# Substitutions in a minibinder against a sigma-70 factor

Target, an RNA polymerase sigma-70 factor from Odoribacteraceae (possibly a single domain): MGEKLINRLQRNERAAYMELYDFYFKRLHHFAVNFVFDYDVANDIVQSVFIKLYESISGFSADVNIGAYLCVMVRNRCLNYLRDQNIEDRHKILYLQAAEETETLSWIDDEELIRKIHAVIEKLPEKCREICELRFYKNMKFSEIAAQLAVSENTAKVQVHRAIQKIKETLSTEDVMLIGLLSFFELF

Starting binder, 67 residues: EKEFFLKLQDIKDEDLQDELIHKYVNKGPRGGLEMAEELIKTHPEYREVLEEIRDVFKKMIKLEEKQ

Backbone model:
Amino acid sequence: MGEKLINRLQRNERAAYMELYDFYFKRLHHFAVNFVFDYDVANDIVQSVFIKLYESISGFSADVNIGAYLCVMVRNRCLNYLRDQNIEDRHKILYLQAAEETETLSWIDDEELIRKIHAVIEKLPEKCREICELRFYKNMKFSEIAAQLAVSENTAKVQVHRAIQKIKETLSTEDVMLIGLLSFFELF
Amino acid sequence: EKEFFLKLQDIKDEDLQDELIHKYVNKGPRGGLEMAEELIKTHPEYREVLEEIRDVFKKMIKLEEKQ
Repeated sequence: MGEKLINRLQRNERAAYMELYDFYFKRLHHFAVNFVFDYDVANDIVQSVFIKLYESISGFSADVNIGAYLCVMVRNRCLNYLRDQNIEDRHKILYLQAAEETETLSWIDDEELIRKIHAVIEKLPEKCREICELRFYKNMKFSEIAAQLAVSENTAKVQVHRAIQKIKETLSTEDVMLIGLLSFFELF
Repeated sequence: EKEFFLKLQDIKDEDLQDELIHKYVNKGPRGGLEMAEELIKTHPEYREVLEEIRDVFKKMIKLEEKQ
């Protein structure tokens, strides 16, 4: 199905809503936690935004960026929460943080980049692939990967470094955000 | 865009905020402008902030026309 997600959402397709929820919920929740510093409040905010999307979906144009809508709504509800908690100076600081987090979320719309990374990882030798899946998909620390796979921590680091070099060889030099992301994983 | 979201904080009615956000996201600054002008007529308690929001959208439209 090469059909836009918005059209499927407007037809009330359950699978479309599950795809949207699976892709965005955890990312939006993490974004909201950085605003409100409360996991349950962040959960309530993100849930309310998905409910509002469901209620409003029939009025959306076919060209809308659903991810942008969700981010804007979550940001606004987080700011409302902080206002209602009478947190004055935190509003300014958290607004600036939210602006930076929104830019990070906008690169998520680059599904082609994510697919390229997945394709490289799928082609790695089995042990290297297992280590990279734990590191990149599960965000495990190298010490945890070493324990789980019965390898040295240094072995896990070397294999992740090799994978990063292979990804860089496969991707265009214009993928600046990928370079930053891969460097982040090497530091942790 | 940041000016718009900052001024929304002066509107306590979350449903009004949602209407402005909905129009802005779906129709851009022109949609936001239309909604703000409508809300000025129907919600005089927010007239001052809604006029500021209207002016923000007018500024955004001018910037788009220069591109």

All structures and binding outcomes here were computed, and none was measured.

The site was mostly helical. Target Tyr69, Val72, Met73 and Leu79 offered nonpolar surface, interspersed with the amides of Asn76 and Asn80 and the positive charges of Arg75, Arg77 and Arg83. Nearby lay target Lys52 and a loop containing Phe60, Ser61 and Val64.

The binder met this surface mainly with two helices. The first contributed Phe5 and Gln9, and the second contributed Glu14, Gln17, Asp18, Ile21, His22, Val25 and Asn26. Each candidate was made from the best design so far and compared with it.

## Candidate 1: p.Asp18Lys and p.Asn26Leu

Together, p.Asp18Lys and p.Asn26Leu produced a large decrease in predicted binding. In the binder's second helix, Asp18 had rested against target Lys52 and Met73 and formed a salt bridge with Arg77. Binder Asn26 had touched target Phe60 and hydrogen-bonded to the Ser61 backbone.

The variant could not be placed reliably on the target, so its contacts were unknown. Lysine plausibly met repulsion from the two positive residues, and leucine's side chain cannot hydrogen-bond, but this pair did not separate their effects. The starting design was kept.

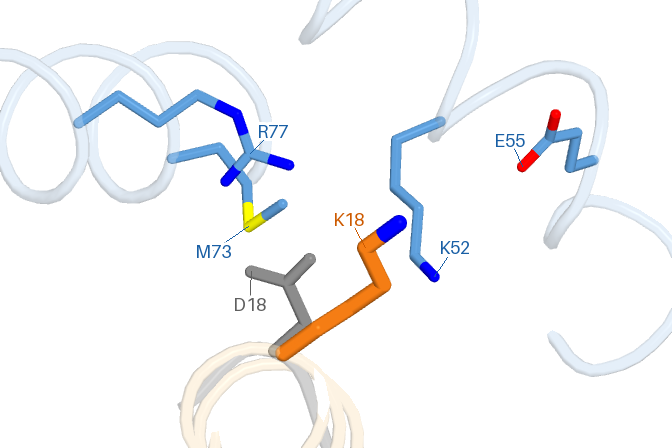
The p.Asp18Lys variant is laid onto the earlier pose near target Lys52, Met73 and Arg77, with the old side chain gray, the new one orange and target residues blue. Here and below, any dashes link polar atoms that lie close in one sampled model; only those that persist from model to model count as bonds in the text.

## Candidate 2: p.Gln9Phe

The p.Gln9Phe substitution was predicted to make a looser binder. In the first helix, binder Gln9 had contacted target Leu79 and hydrogen-bonded to Asn80. Phenylalanine lay against Leu79 and Arg83 and kept a backbone hydrogen bond to Arg83, but lost the bond to Asn80. Binder Leu6 also gained contact with target Gln97. The extra packing apparently did not repay the loss of the amide, and Gln9 stayed.

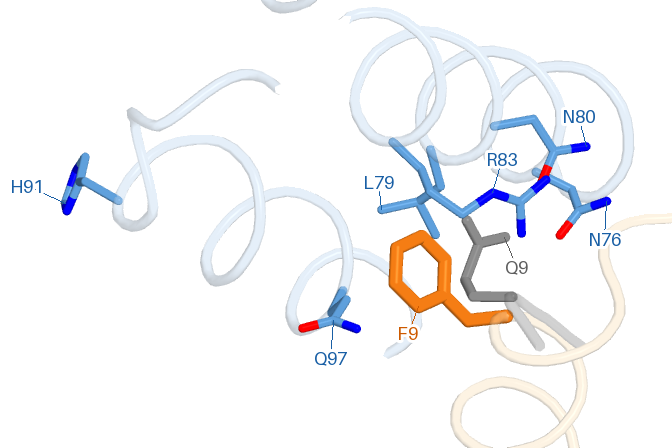
The p.Gln9Phe substitution is shown with target Asn76, Leu79, Asn80 and Arg83.

## Candidate 3: p.Glu1Met and p.Tyr24Leu

Applying p.Glu1Met and p.Tyr24Leu yielded a tighter binder in the prediction. Glu1, at the binder's amino terminus, had formed a salt bridge with target Arg75, whereas methionine found no stable partner. Position 24, in the second helix, made no consistent target contact before or after.

Elsewhere, binder Phe5 gained packing against target Asn76 and Leu79, and binder Asp18 gained a salt bridge with target Lys52. The helices may have settled differently, but contacts at the substituted positions did not explain the gain, and neither substitution could be credited alone. Both were carried forward.

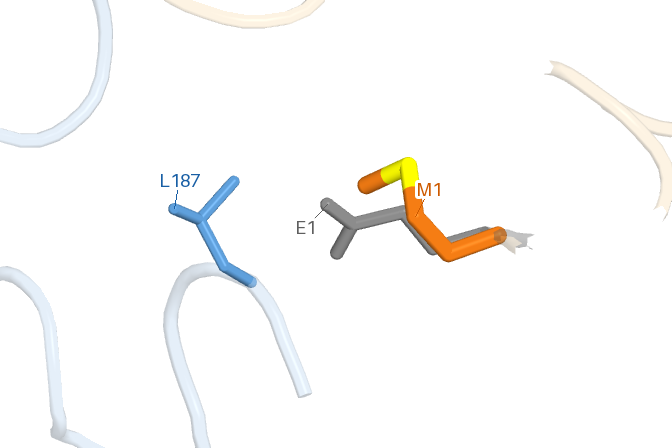
The p.Glu1Met substitution is shown with target Leu187, with the old binder laid onto the new pose.

## Candidate 4: p.Phe5Met

The effect of p.Phe5Met on predicted binding was favorable. In the binder's first helix, both side chains lay against target Val72, Arg75, Asn76 and Leu79, so a change of partners did not explain the result. Flexible methionine may have fitted this patch more comfortably than a rigid phenyl ring while remaining nonpolar. Met5 joined the best design so far.

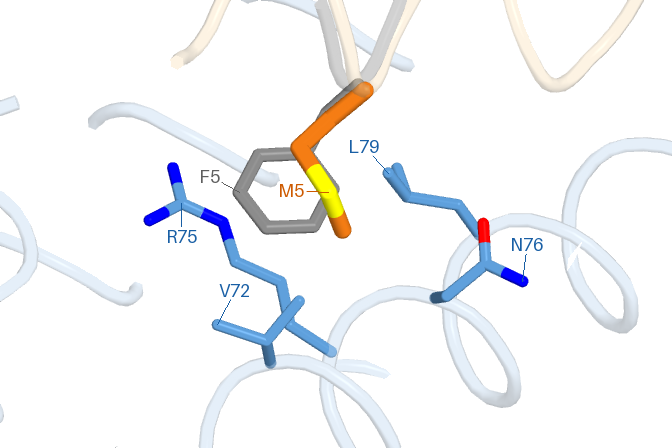
The p.Phe5Met substitution is shown with target Val72, Arg75, Asn76 and Leu79.

## Candidate 5: p.Gln9Tyr and p.Asn26Trp

With p.Gln9Tyr and p.Asn26Trp, predicted affinity was far lower. Binder Gln9 had been hydrogen-bonding to both target Asn76 and Asn80. Tyrosine gave up those bonds while contacting Leu79, Arg83 and Ile93. At binder position 26, tryptophan exchanged the hydrogen bond to the target Ser61 backbone for one to Gly59, and covered Gly59, Phe60 and Ser61 but no longer Val64.

Binder Leu6, Lys12 and Val25 gained contacts, while Met5 lost target Val72 and Asp18 lost target Met73. The large rings may have disturbed the fit as well as the polar bonds, though their shares were unresolved. Neither was kept.

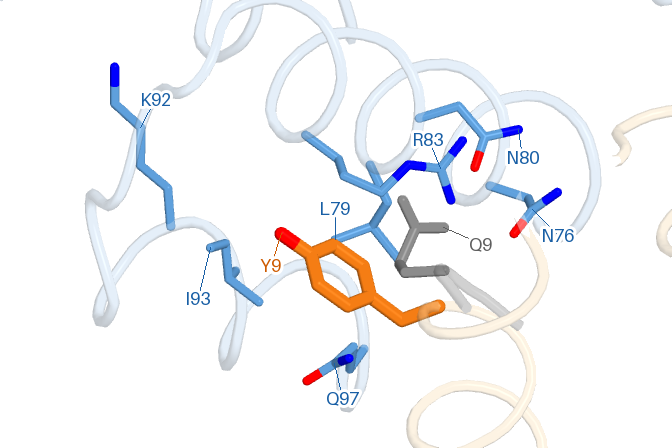
The p.Gln9Tyr substitution is shown with target Asn76, Leu79, Asn80, Arg83 and Ile93.

## Candidate 6: p.Lys2Glu

When p.Lys2Glu was introduced, predicted binding was left essentially unchanged. Lys2, early in the binder's first helix, had formed a salt bridge with target Glu100, and glutamate made no lasting target contact. An exposed ion pair can be worth little because water solvates the separated charges well, which may have applied here. Lys2 was retained.

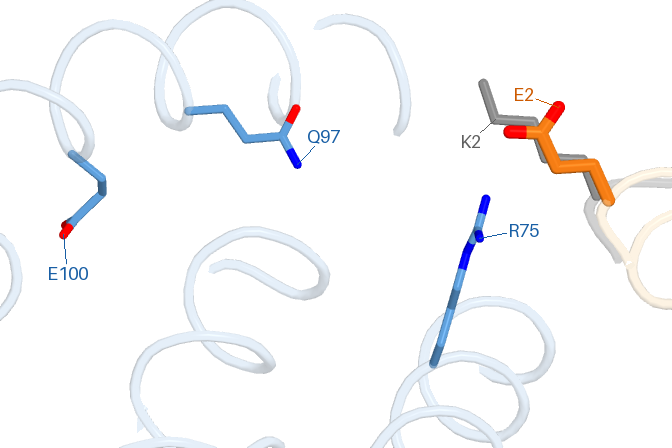
The p.Lys2Glu substitution is shown with target Arg75, Gln97 and Glu100.

## Candidate 7: p.Asn26Leu

On its own, p.Asn26Leu decreased predicted binding. Leucine preserved the binder's contacts with target Phe60 and Val64 but lost the hydrogen bond to the Ser61 backbone. Loops often leave backbone groups available for bonding, and this one seemed to favor a polar partner despite its hydrophobic side chains. Asn26 stayed.

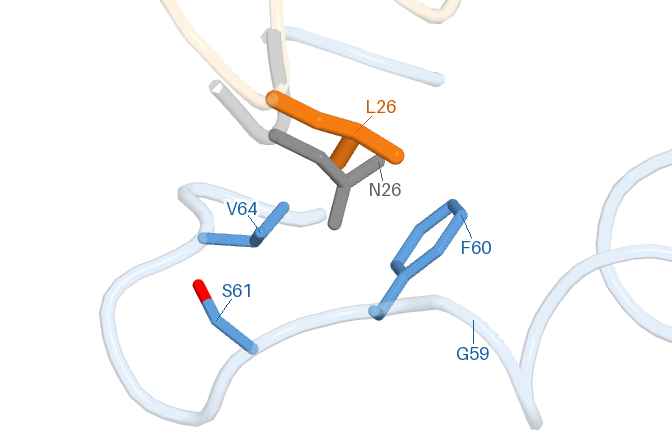
The p.Asn26Leu substitution is shown with target Gly59, Phe60, Ser61 and Val64.

## Candidate 8: p.Met5Phe and p.Asp18Arg

Combining p.Met5Phe and p.Asp18Arg was predicted to make a far looser binder. Binder Met5 had occupied the patch around target Val72 and Leu79, and binder Asp18 had paired with target Arg77. No dependable bound arrangement emerged for the variant.

Phenylalanine had been compatible with binding in earlier models, so suspicion fell mainly on arginine, which would bring positive charge toward target Lys52 and Arg77. That reading agreed with candidate 1, although neither tested the charge reversal alone. Both substitutions were dropped.

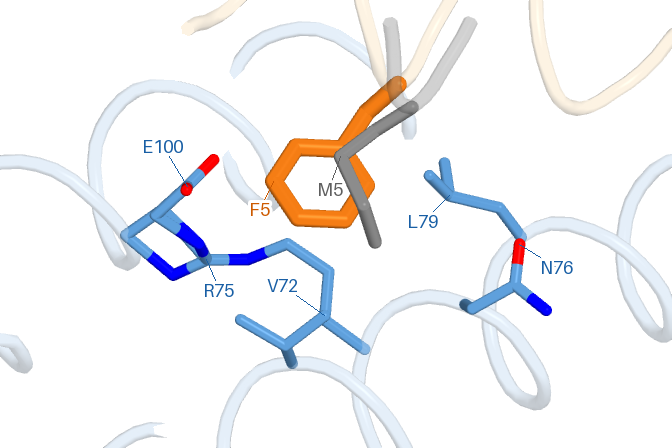
The p.Met5Phe substitution is shown with target Val72, Arg75, Asn76 and Leu79.

## Candidate 9: p.Leu8Phe and p.Lys12Ala

Applying p.Leu8Phe and p.Lys12Ala yielded a looser binder in the model. Before and after, binder position 8 in the first helix only grazed target Asn76, and position 12 in the following loop only grazed target Arg83. However, the binder shifted, and its Met5 lost contact with target Arg75 and Asn76. Marginal residues may therefore have helped position the interface, but which substitution caused the movement was unclear. Neither was kept.

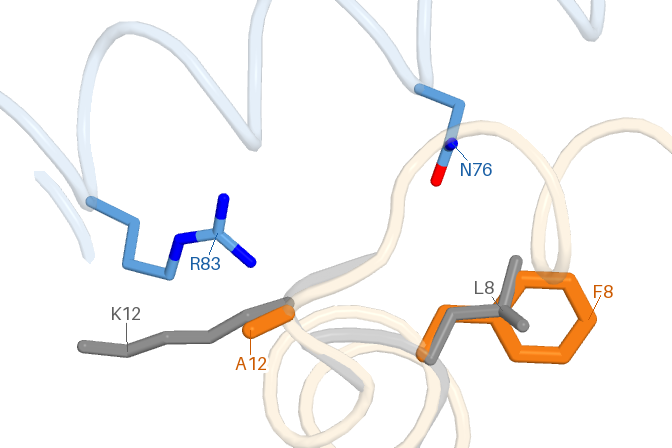
The p.Leu8Phe and p.Lys12Ala substitutions are shown with target Asn76 and Arg83, with the old binder laid onto the new pose.

## Candidate 10: p.Met5His

The effect of p.Met5His on computed binding was about neutral. Histidine touched target Val72, Arg75, Asn76 and Leu79, as methionine had, and binder Met1 gained contact with Val72. The patch apparently tolerated a compact, polar ring that is usually uncharged. With no clear gain, Met5 stayed.

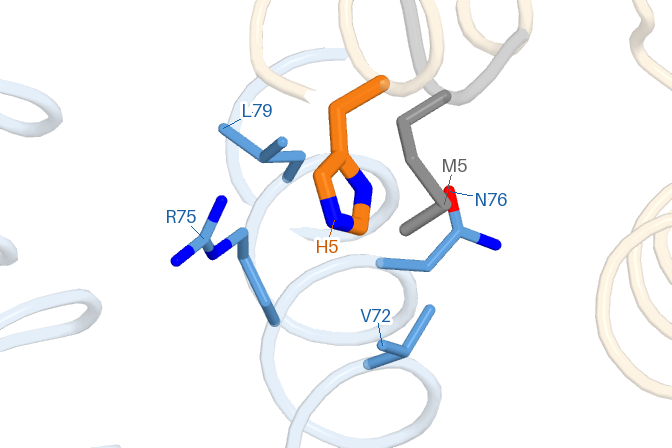
The p.Met5His substitution is shown with target Val72, Arg75, Asn76 and Leu79.

## Candidate 11: p.Met1Glu and p.Met5Phe

With p.Met1Glu and p.Met5Phe, which restored two starting residues, expected affinity was lower. Binder Met1 had lacked a stable partner, and glutamate only brushed target Glu100 without recovering its salt bridge to Arg75. Binder Phe5 kept target Val72 and Arg75 and reached Leu96, but lost Asn76 and Leu79. This fitted the earlier preference for methionine at position 5, although position 1 may have contributed. Both methionines stayed.

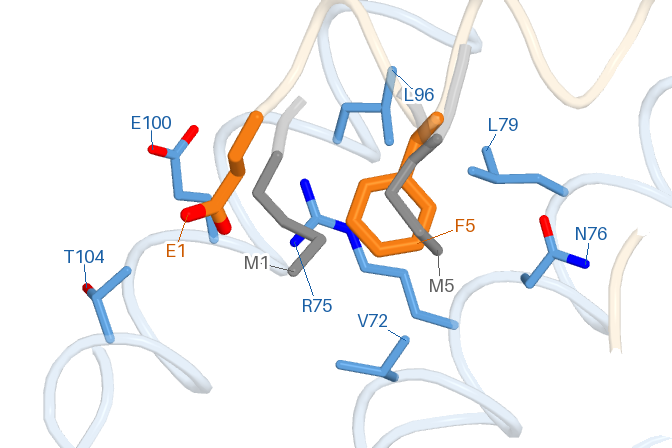
The p.Met1Glu and p.Met5Phe substitutions are shown with target Val72, Arg75, Asn76, Leu79, Leu96 and Glu100.

## Candidate 12: p.Glu14Gln and p.Asp18Glu

Introducing p.Glu14Gln and p.Asp18Glu left predicted binding about the same. In the binder's second helix, Gln14 kept the packing against target Arg77 and the hydrogen bond to Asn80, but lost the salt bridge. Binder Glu18 retained target Met73 and formed salt bridges with both Arg77 and Lys52. The added ion pair may have offset the lost one. Neither substitution was adopted.

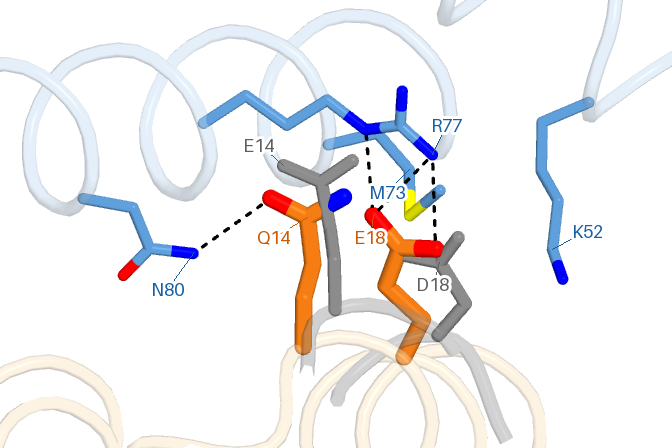
The p.Glu14Gln and p.Asp18Glu substitutions are shown with target Lys52, Met73, Arg77 and Asn80.

## Candidate 13: p.Met5Arg

The p.Met5Arg substitution decreased predicted binding. Arginine lost methionine's contacts with target Val72, Asn76 and Leu79 and lay against Arg75, placing like charges close together. Repulsion and lost packing probably both mattered, since histidine had kept those contacts and was tolerated. Met5 was retained.

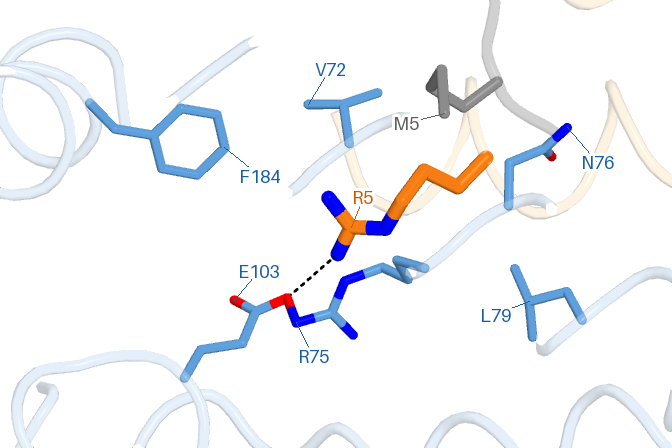
The p.Met5Arg substitution is shown with target Val72, Arg75, Asn76 and Leu79.

## Candidate 14: p.Gln17His and p.Asp18Glu

Together, p.Gln17His and p.Asp18Glu were predicted to loosen binding. In the second helix, binder His17 preserved glutamine's hydrogen bonds to target Asn76 and Asn80 and added packing against Asn76. Binder Glu18 still touched target Lys52 and Met73 but lacked the salt bridge to Arg77.

Binder Glu14 also left Arg77, pairing with target Arg83 near the negative Asp84. Arg77 thus lost both acidic partners, a plausible cost. Glu18 had reached it in candidate 12, so that side chain's behavior seemed to depend on its neighbors. The pair was discarded.

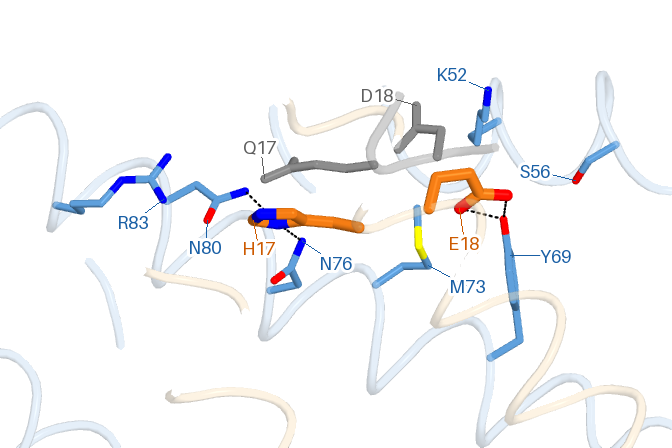
The p.Gln17His and p.Asp18Glu substitutions are shown with target Lys52, Met73, Asn76, Asn80 and Arg83.

## Candidate 15: p.Asp18Val

Applying p.Asp18Val yielded weaker predicted binding. Valine kept contact with target Met73 but lost Lys52 and the salt bridge to Arg77, and binder Glu14 also lost its packing against Arg77. This single substitution supported the inference that position 18 needed a carboxylate in addition to packing. Asp18 stayed.

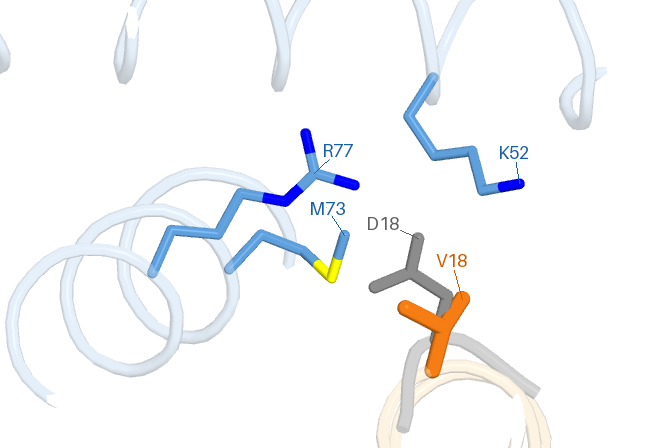
The p.Asp18Val substitution is shown with target Lys52, Met73 and Arg77.

## The final design

The best design overall was candidate 4, carrying p.Glu1Met, p.Phe5Met and p.Tyr24Leu. Its predicted binding was far better than that of the starting design, and its interface was modelled with confidence.

Final sequence: MKEFMLKLQDIKDEDLQDELIHKLVNKGPRGGLEMAEELIKTHPEYREVLEEIRDVFKKMIKLEEKQ

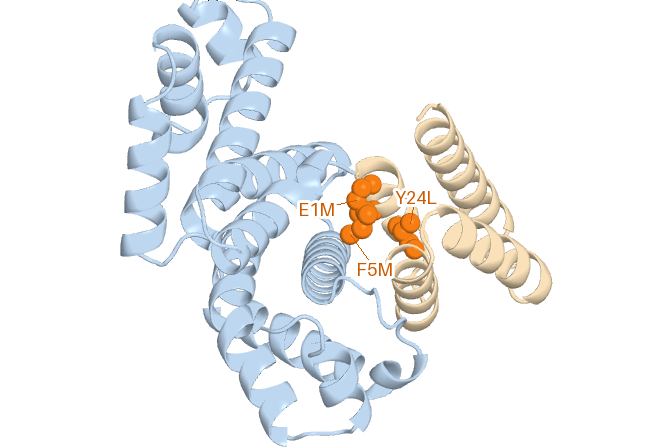
The final complex is shown with the target pale blue, the binder pale orange and the side chains of binder Met1, Met5 and Leu24 as orange spheres.

## What this target wants from a binder

The predictions favored acidic partners for target Arg77, especially at binder position 18. Glu14 could become glutamine when accompanied by Glu18. They also favored amides at binder positions 9 and 17, facing target Asn76 and Asn80, and at position 26, facing the Ser61 backbone, although Gln17 was never changed alone.

At binder position 5, methionine or histidine suited the patch between target Val72 and Leu79. Binder Ile21, His22 and Val25 supplied further packing, against target Val72 and Met73, Phe60, and Tyr69 respectively, but were not varied. Met1 and Leu24 were favored as a pair without steady target contacts, while the Lys2 salt bridge appeared dispensable.

The predictions argued against positive charge at binder positions 5 and 18, valine at 18, aromatic rings at 9 and leucine at 26. Added hydrophobic bulk was generally a poor exchange for the hydrogen bonds and central salt bridges of this site.